Designing a nanobody against a bacterial phosphomevalonate dehydratase small subunit-like domain

A surface built mostly from loops, with hydrophobic side chains scattered among acids and lysines, poses an awkward chemical problem: a binder has to cover the greasy groups without stranding their charged neighbours away from water. Such was the site on this target, a bacterial phosphomevalonate dehydratase small subunit-like domain-containing protein.

Target sequence: MEYEEKRYRCRSIVKGSGEGEAIVSREAMCFYLCDPETGTVIEKNHPLQGRSIAGKVLVLQSGKGSSVVQVDGFYQLSVKETLPAAIVVRETEPVLVSSAVVVGEPMVDRVEADPFEIIRDGDWVRVDGEAQEILVRRPRV

Starting nanobody (VHH, 115 residues): QLQLVESGGGLVQAGGSMRLSCAASRNVDLPTMGWHRQAPGKQRELVAKILYTYIEYADSVKGRFTISRDNTKNTVYLQMNSLKVEDTAVYYCAALGADDLEEYWGQGTQVTVSS

Predicted structure:
């Protein structure tokens, strides 16, 4: 099976790297409304409701909720080891950054192309914070 | 304005049982409900919470306390068995509103465990 791969520059917000199957959240996510045992999004009417973010590369519009809610959300996922492998953020904001820093969640933003245009659900994505680069891989049709 | 109303606190002898209740004043979606407590001179600590199917207990209460909820009434319960003097605290109900993502807290109910 042949694959096409593309590399994109980005900015490292929280140091680290991670790779996995992409899961795309075009809407803001409240991490407190994820089941910590499974990483499953349980927020009603959220586009990802019923899907797990655990171990995946989460492509995220933004976070939402208060600083306490977002920090607690990241913390409880961290304790249960159901955090995403890395996060690619389209619209970064201080509360999301602070929450991810607390748990050491690898995070990048400012991808040189719109991440919602270049990454689809099920793509294999590697986030390399040290190289400030993401790799997007999918099967060649 | 959403209010959380606790009931069921009071005085109980060590080894006894007590059940706390907390009801929301409005019928709104509350994904998370739970209980915290604060003993004199100590920081407030989580006792138990329920988030849809996820339930968490503080280590100090595991096996003795049981949280449950009635989703049709937006009411959360805390069954406290085998109570100890160190369980003496003000117990606070807490919830998260699904629509506004705001944290709501009750005024607290005193639980006193006598030896």
């Amino acid at each position: 099976m042949e694959y096409e791969e593309k590399r994109y520059r980005c900015r490292s917000i929280v140091k680290g790297s991670g790779e996995g199957e992409a899961i795309v959240s075009r809407e803001a996510m409240c991490f407190y409304l994820c089941d910590p045992e499974t990483g499953t999004v349980i927020e009603k009417n959220h586009p990802l409701q019923g899907r797990s973010i655990a171990g995946k590369v989460l492509v995220l519009q933004s976070g939402k909720g208060s600083s306490v809610v977002q920090v607690d959300g990241f913390y409880q996922l961290s304790v249960k080891e159901t955090l995403p492998a890395a996060i690619v953020v389209r619209e970064t904001e201080p509360v999301l950054v602070s929450s991810a820093v607390v748990v050491g969640e690898p995070m990048v933003d400012r991808v040189e192309a719109d991440p919602f245009e270049i990454i689809r659900d099920g793509d294999w994505v590697r986030v390399d914070g040290e190289a400030q680069e993401i790799l997007v891989r999918r099967p060649r049709v | 304005q959403l209010q959380l109303v606790e009931s069921g606190g009071g005085l109980v002898q060590a080894g006894g049982s007590m059940r706390l209740s907390c009801a929301a004043s409005r019928n709104v979606d509350l994904p998370t409900m739970g209980w915290h407590r604060q003993a004199p001179g100590k920081q407030r600590e989580l006792v138990a919470k329920i988030l849809y199917t996820y339930i968490e207990y503080a280590d100090s209460v595991k096996g003795r306390f049981t949280i449950s909820r009635d989703n049709t009434k937006n009411t959360v319960y805390l069954q406290m068995n085998s109570l100890k003097v160190e369980d003496t605290a003000v117990y606070y109900c807490a919830a998260l509103g699904a629509d506004d993502l705001e944290e709501y807290w009750g005024q607290g109910t005193q639980v006193t465990v006598s030896s």

All structures and outcomes were computed rather than measured, with binding changes reflecting how a predictive model judged each variant's interface. Numbering is sequential along each chain and follows no antibody scheme. Residues belong to the nanobody unless marked as the target's. Each variant was made from, and compared with, the best so far, called the working design.

1. L96→G, in CDR3, was a predicted loss for binding. The replacement removed a hydrophobic side chain and would have loosened the backbone, but neither the start nor the variant could be placed reliably on the target, so no contact explained the result. The starting sequence remained the working design.

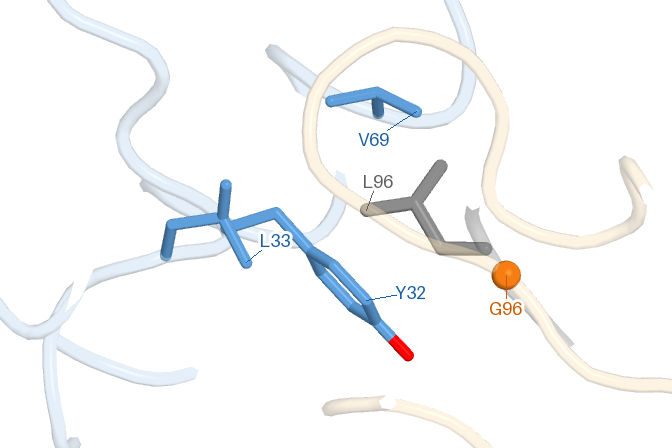
L96→G with target Y32, L33 and V69; in the close-ups the old side chain is gray, the new one orange and target residues blue. These views use one predicted model apiece and draw its polar contacts as dashes; the text goes by what most predictions agree on, which may be fewer bonds.

2. With T32→E in CDR1, T53→D and Y54→S in CDR2, and A98→Y in CDR3, the nanobody was predicted to bind far better. A defined complex emerged, in which E32 lay against the target's Y32 and hydrogen-bonded to it, a natural pairing of carboxylate and phenol. Y98 only grazed target N45, while D53 and S54 found no lasting partner. No single replacement could be credited, and all four went into the new working design.

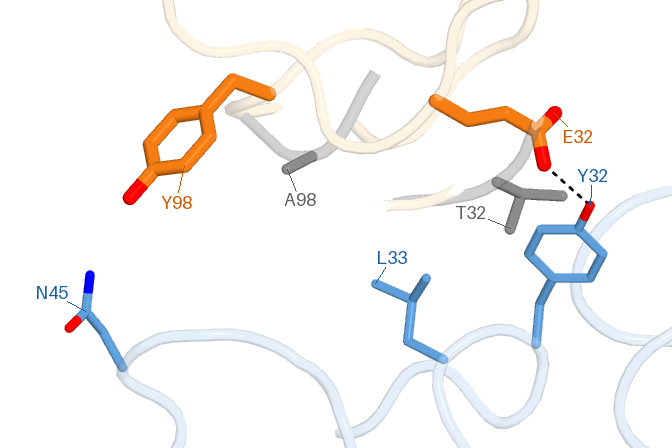
T32→E and A98→Y with target Y32, L33 and N45.

3. Y52→H in CDR2, together with E102→S in CDR3, was expected to strongly disfavor complex formation. Y52 had rested across target I42, E43 and K44, hydrogen-bonding to the backbone of the last, and E102 had leaned on target S66. With smaller side chains at both places, the variant had no dependable docking arrangement. Either replacement could have been responsible, and neither was kept.

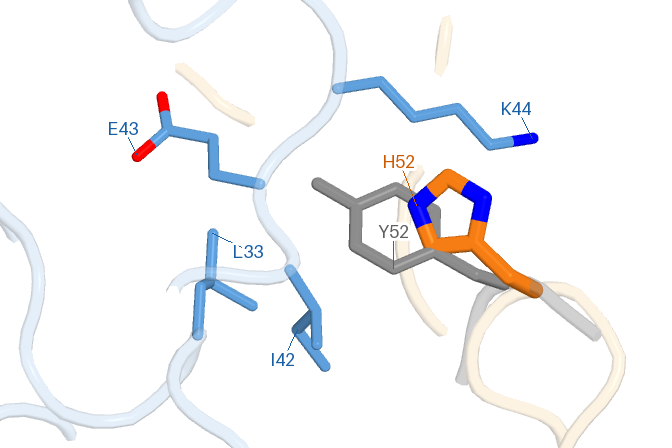
Y52→H laid onto the working design's pose, with target L33, I42, E43 and K44.

4. E102→W on its own was a large predicted regression from the working design. A bulky indole replaced the flexible acid beside target S66, and the complex was no longer well defined. The position may have had little room for a rigid ring, or may have needed a side chain comfortable in water.

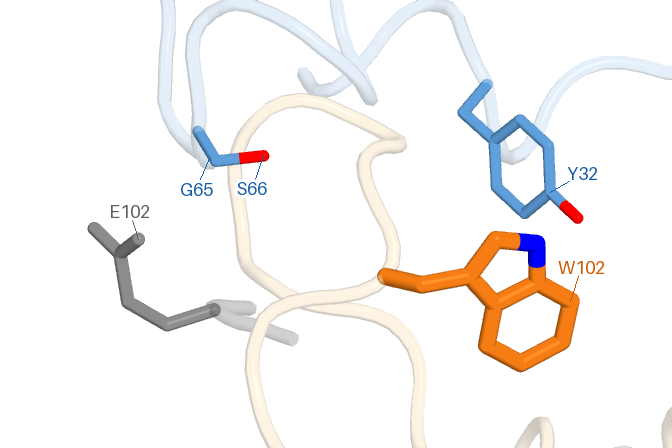
E102→W laid onto the working design's pose, with target Y32, G65 and S66.

5. Y52→R with E102→D was a large loss for modelled binding. Arginine might seem a good partner for target E43, but it gave up the aromatic ring lying on target I42 and would have brought positive charge toward target K44. Aspartate kept the charge at 102 with less reach toward target S66. No reliable complex remained to show which change mattered.

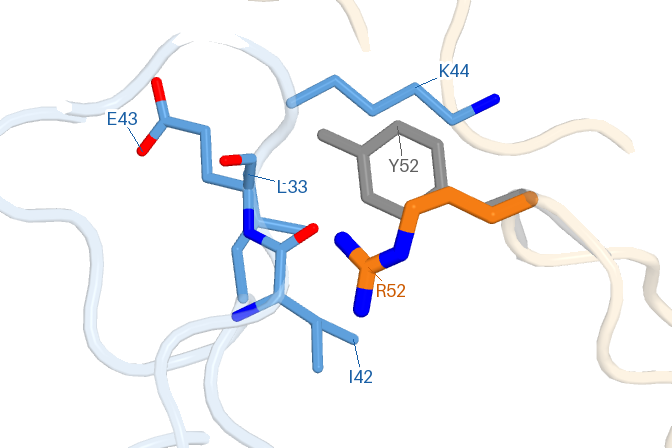
Y52→R superposed on the working design's pose, with target L33, I42, E43 and K44.

6. The variant carrying E32→Y, Y52→F, L96→Y and E102→M was predicted to bind far worse. It altered two residues that had touched target Y32, namely E32 and L96, removed the hydroxyl from Y52, and changed the neighbour of target S66. Its placement became uncertain, so the damage could not be apportioned, and the working design stood.

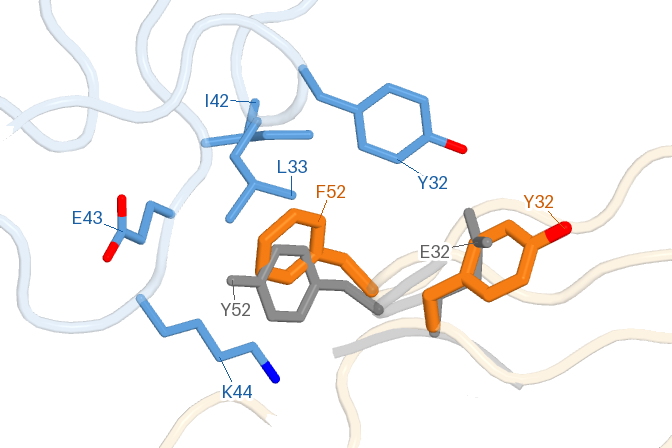
Y52→F and E32→Y laid onto the working design's pose, with target Y32, L33, I42, E43 and K44.

7. E102→K was expected to favor complex formation. The lysine gave up the glutamate's contact with target S66 and made no persistent one of its own, but the rest of CDR3 engaged differently. Y98 now packed against target E43 and hydrogen-bonded to it, and L101 exchanged target L33 for G65. The benefit therefore seemed indirect. Losing the acid could not be the whole story, since tryptophan had done that too; lysine's flexibility or positive charge presumably mattered. K102 was carried forward.

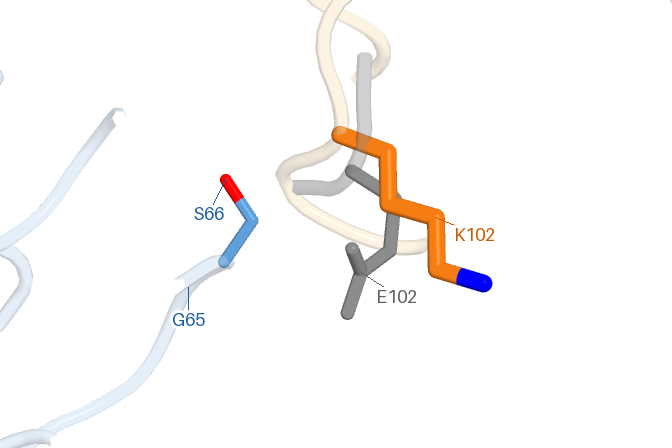
E102→K with target G65 and S66.

8. L51→W in CDR2, combined with L96→T, Y98→H and E103→W in CDR3, was a large computed step back from the working design. L51 had touched target I42, L96 target Y32, and Y98 target L33 and E43, while E103 had hydrogen-bonded to target S66 and lain against target V68. The variant found no convincing fit. Two new indoles may have crowded the interface, though the smaller residues at 96 and 98 were suspects too.

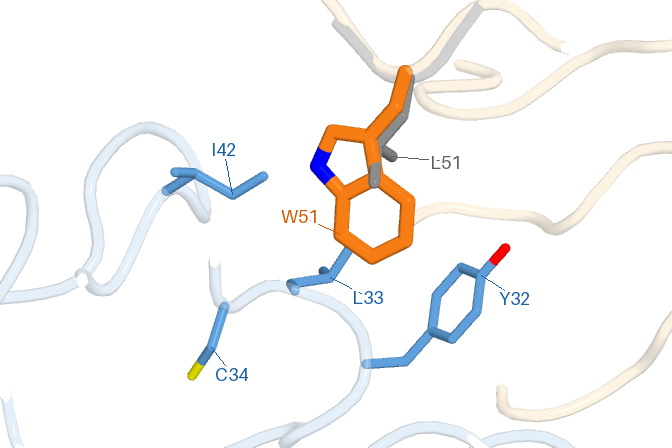
L51→W superposed on the working design's pose, with target Y32, L33, C34 and I42.

9. The set Y52→F, L96→P, Y98→L and E103→D was a heavy predicted loss for binding. It removed both tyrosine hydroxyls, shortened the acid that had reached target S66, and put a backbone-restricting proline where leucine had met target Y32. With no trustworthy complex to inspect, the cause stayed unresolved, and the set was discarded.

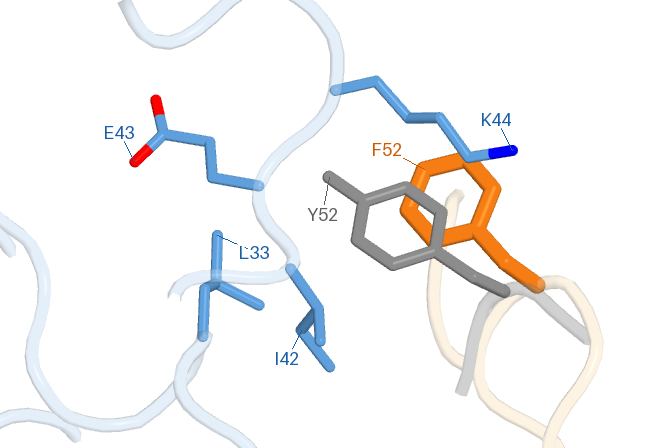
Y52→F laid onto the working design's pose, with target L33, I42, E43 and K44.

10. With S54→L in CDR2 and G97→V in CDR3, the nanobody was predicted to bind better. Where serine had made no lasting contact, leucine reached target D35 and I42, plausibly extending the hydrophobic cover that L51 and Y52 gave the isoleucine. Position 97 had no steady partner before or after, although valine may have stiffened the loop. Elsewhere K49, in CDR2, gained a hydrogen bond to target Q76, while E103 lost its bond to target S66 and came near the like charge of target D72. Both replacements entered the working design, their separate shares unknown.

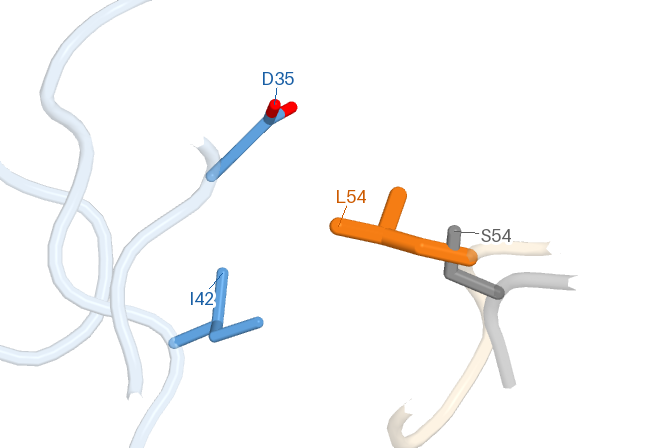
S54→L with target D35 and I42.

11. Y52→D was expected to strongly disfavor complex formation. The tyrosine had spanned target I42, E43 and K44, whereas aspartate merely brushed the isoleucine. The hydrogen bonds from K49 to target Q76 and from Y98 to target E43 also disappeared. This lone replacement suggested that the broad ring helped seat the wider interface, something a short acid near a target glutamate was poorly suited to do.

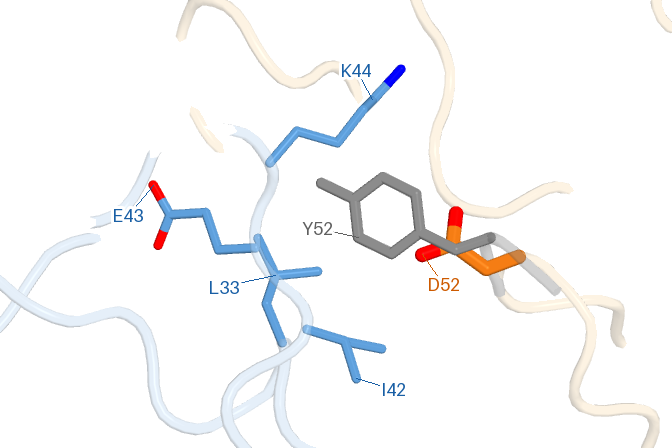
Y52→D with target L33, I42, E43 and K44.

12. Y98→E was a predicted regression from the working design. Tyrosine had lain against target L33 and E43 and hydrogen-bonded to the latter, but glutamate only skimmed target K44, and K49 lost its bond to target Q76. A carboxylate offers little to a leucine and repels another glutamate, which probably explained the retreat.

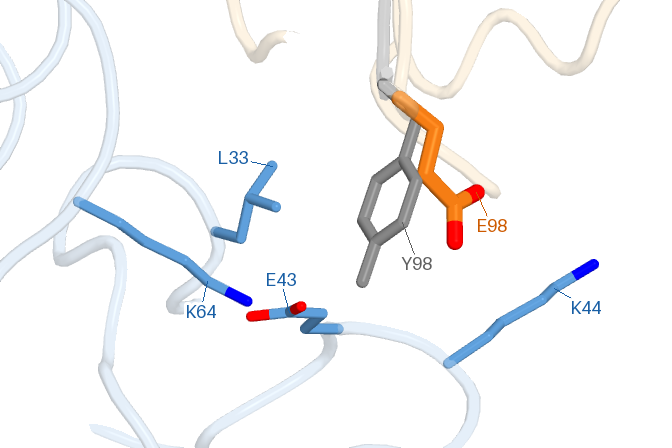
Y98→E with target L33, E43, K44 and K64.

13. Together, E32→Y, Y52→M, L96→I and Y98→N were a large loss for modelled binding. M52 and I96 kept their predecessors' packing partners, but N98 let go of target E43 and scarcely reached target L33. The new tyrosine at 32 still touched the target's Y32, yet that target residue lost its hydrogen bonds to both position 32 and K49. P31 gained a contact with target L33. Much of the packing survived, which pointed toward the lost polar bonds without isolating any one replacement.

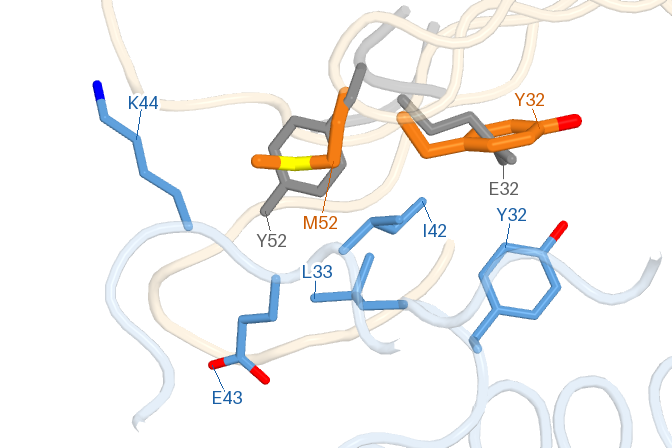
Y52→M and E32→Y with target Y32, L33, I42, E43 and K44.

14. The L96→F variant was predicted to bind far worse. Leucine had touched only target Y32, and phenylalanine added target L33 and V69. Around it, however, K49 parted from target Q76, L54 from target I42, and L101 from target C30. The larger ring seemed to act as a wedge, gaining local contact at the expense of the overall fit. Leucine stayed.

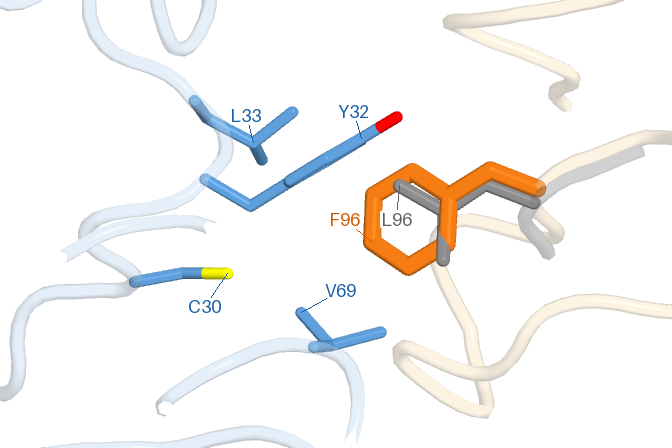
L96→F with target C30, Y32, L33 and V69.

15. L101→T, in CDR3, was expected to disfavor complex formation. Threonine preserved the main-chain hydrogen bond with target S66 and the packing against target C30 and G65, but no longer reached target K64. E103 also moved away from target D72, yet any relief from that repulsion apparently failed to offset a shorter, more polar side chain.

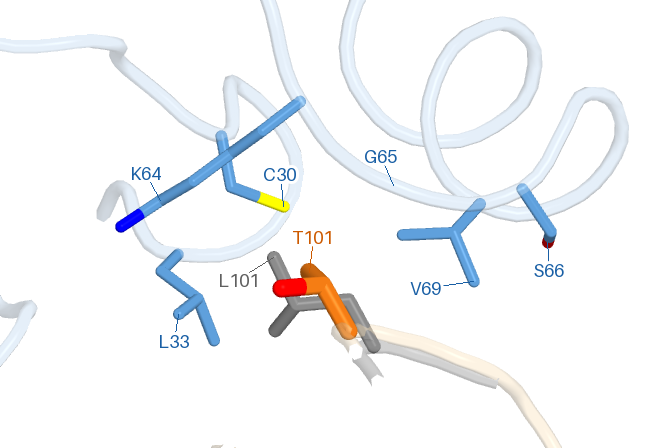
L101→T with target C30, L33, K64, G65, S66 and V69.

16. L101→I brought essentially no predicted change from the working design. Isoleucine held target C30, K64 and G65, kept the backbone bond with target S66, and added target V69, while E103 again left target D72. Set beside threonine, this suggested that hydrophobic bulk mattered more than where the side chain branched. With no clear advantage to the replacement, leucine was retained.

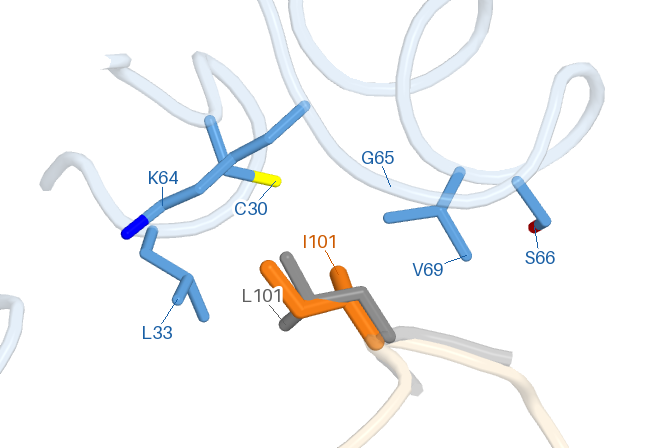
L101→I with target C30, L33, K64, G65, S66 and V69.

17. Y98→L was a computed loss for binding. Leucine still touched target E43 but could not hydrogen-bond to it through its side chain, and it missed target L33. The links from K49 to target Q76, L54 to target I42, and the L101 backbone to target S66 were lost as well. Hydrophobicity alone seemed insufficient at this position.

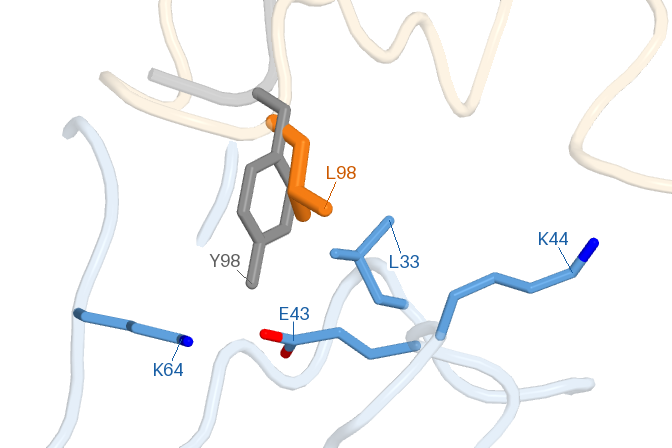
Y98→L with target L33, E43, K44 and K64.

18. With E32→Y and Y98→F, the nanobody was predicted to bind far worse. Both rings kept the earlier packing, position 32 against the target's Y32 and position 98 against target L33 and E43, but each position lost its hydrogen bond. As in variant 13, K49 released target Y32 and P31 met target L33; here L54 also left target I42. The hydrogen bonds thus appeared important, although the two replacements could not be weighed separately. Neither was kept.

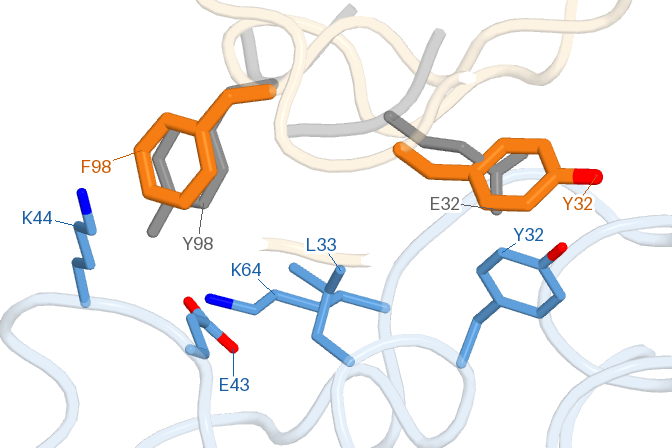
Y98→F and E32→Y with target Y32, L33, E43, K44 and K64.

The best design overall was variant 10, which differed from the start by T32→E, T53→D, Y54→L (by way of serine), G97→V, A98→Y and E102→K. It was predicted to bind far better than the start, through a confidently modelled interface.

Final sequence: QLQLVESGGGLVQAGGSMRLSCAASRNVDLPEMGWHRQAPGKQRELVAKILYDLIEYADSVKGRFTISRDNTKNTVYLQMNSLKVEDTAVYYCAALVYDDLKEYWGQGTQVTVSS

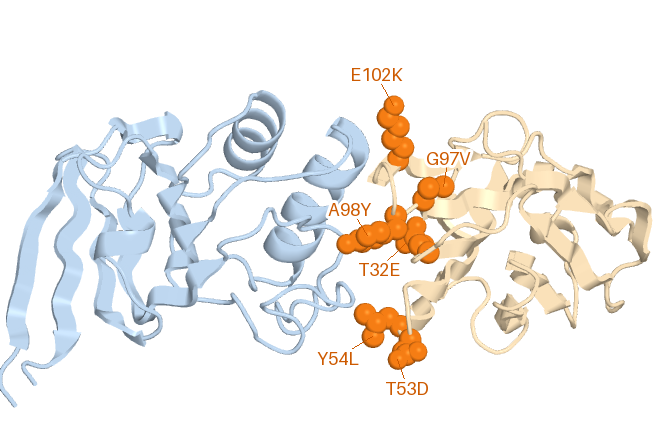
The whole final complex, with the target pale blue, the nanobody pale orange and the side chains that differ from the start as orange spheres.

For this target, the predictions favored moderate hydrophobic packing combined with specific hydrogen bonds. The target's Y32 was best met by polar partners, E32 and K49, with L96 alongside, and K49 also reached target Q76. The target stretch from I42 to K44 suited a tyrosine at 52, flanked by leucines at 51 and 54 that gathered around the isoleucine. Position 98 favored tyrosine, which offered a ring for target L33 and a hydroxyl for target E43. Position 101 took leucine or isoleucine against target C30, K64 and G65, with its backbone bonded to target S66. At 102, lysine did best despite having no steady contact.

The predictions argued against acids at 52 or 98, a plain leucine at 98, threonine at 101, and large rings at 96 or 102. Tyrosine at 32 appeared only in combinations, all of which fared poorly. Extra contact at one position was no guarantee of better predicted binding, least of all when it cost the surrounding hydrogen bonds and packing.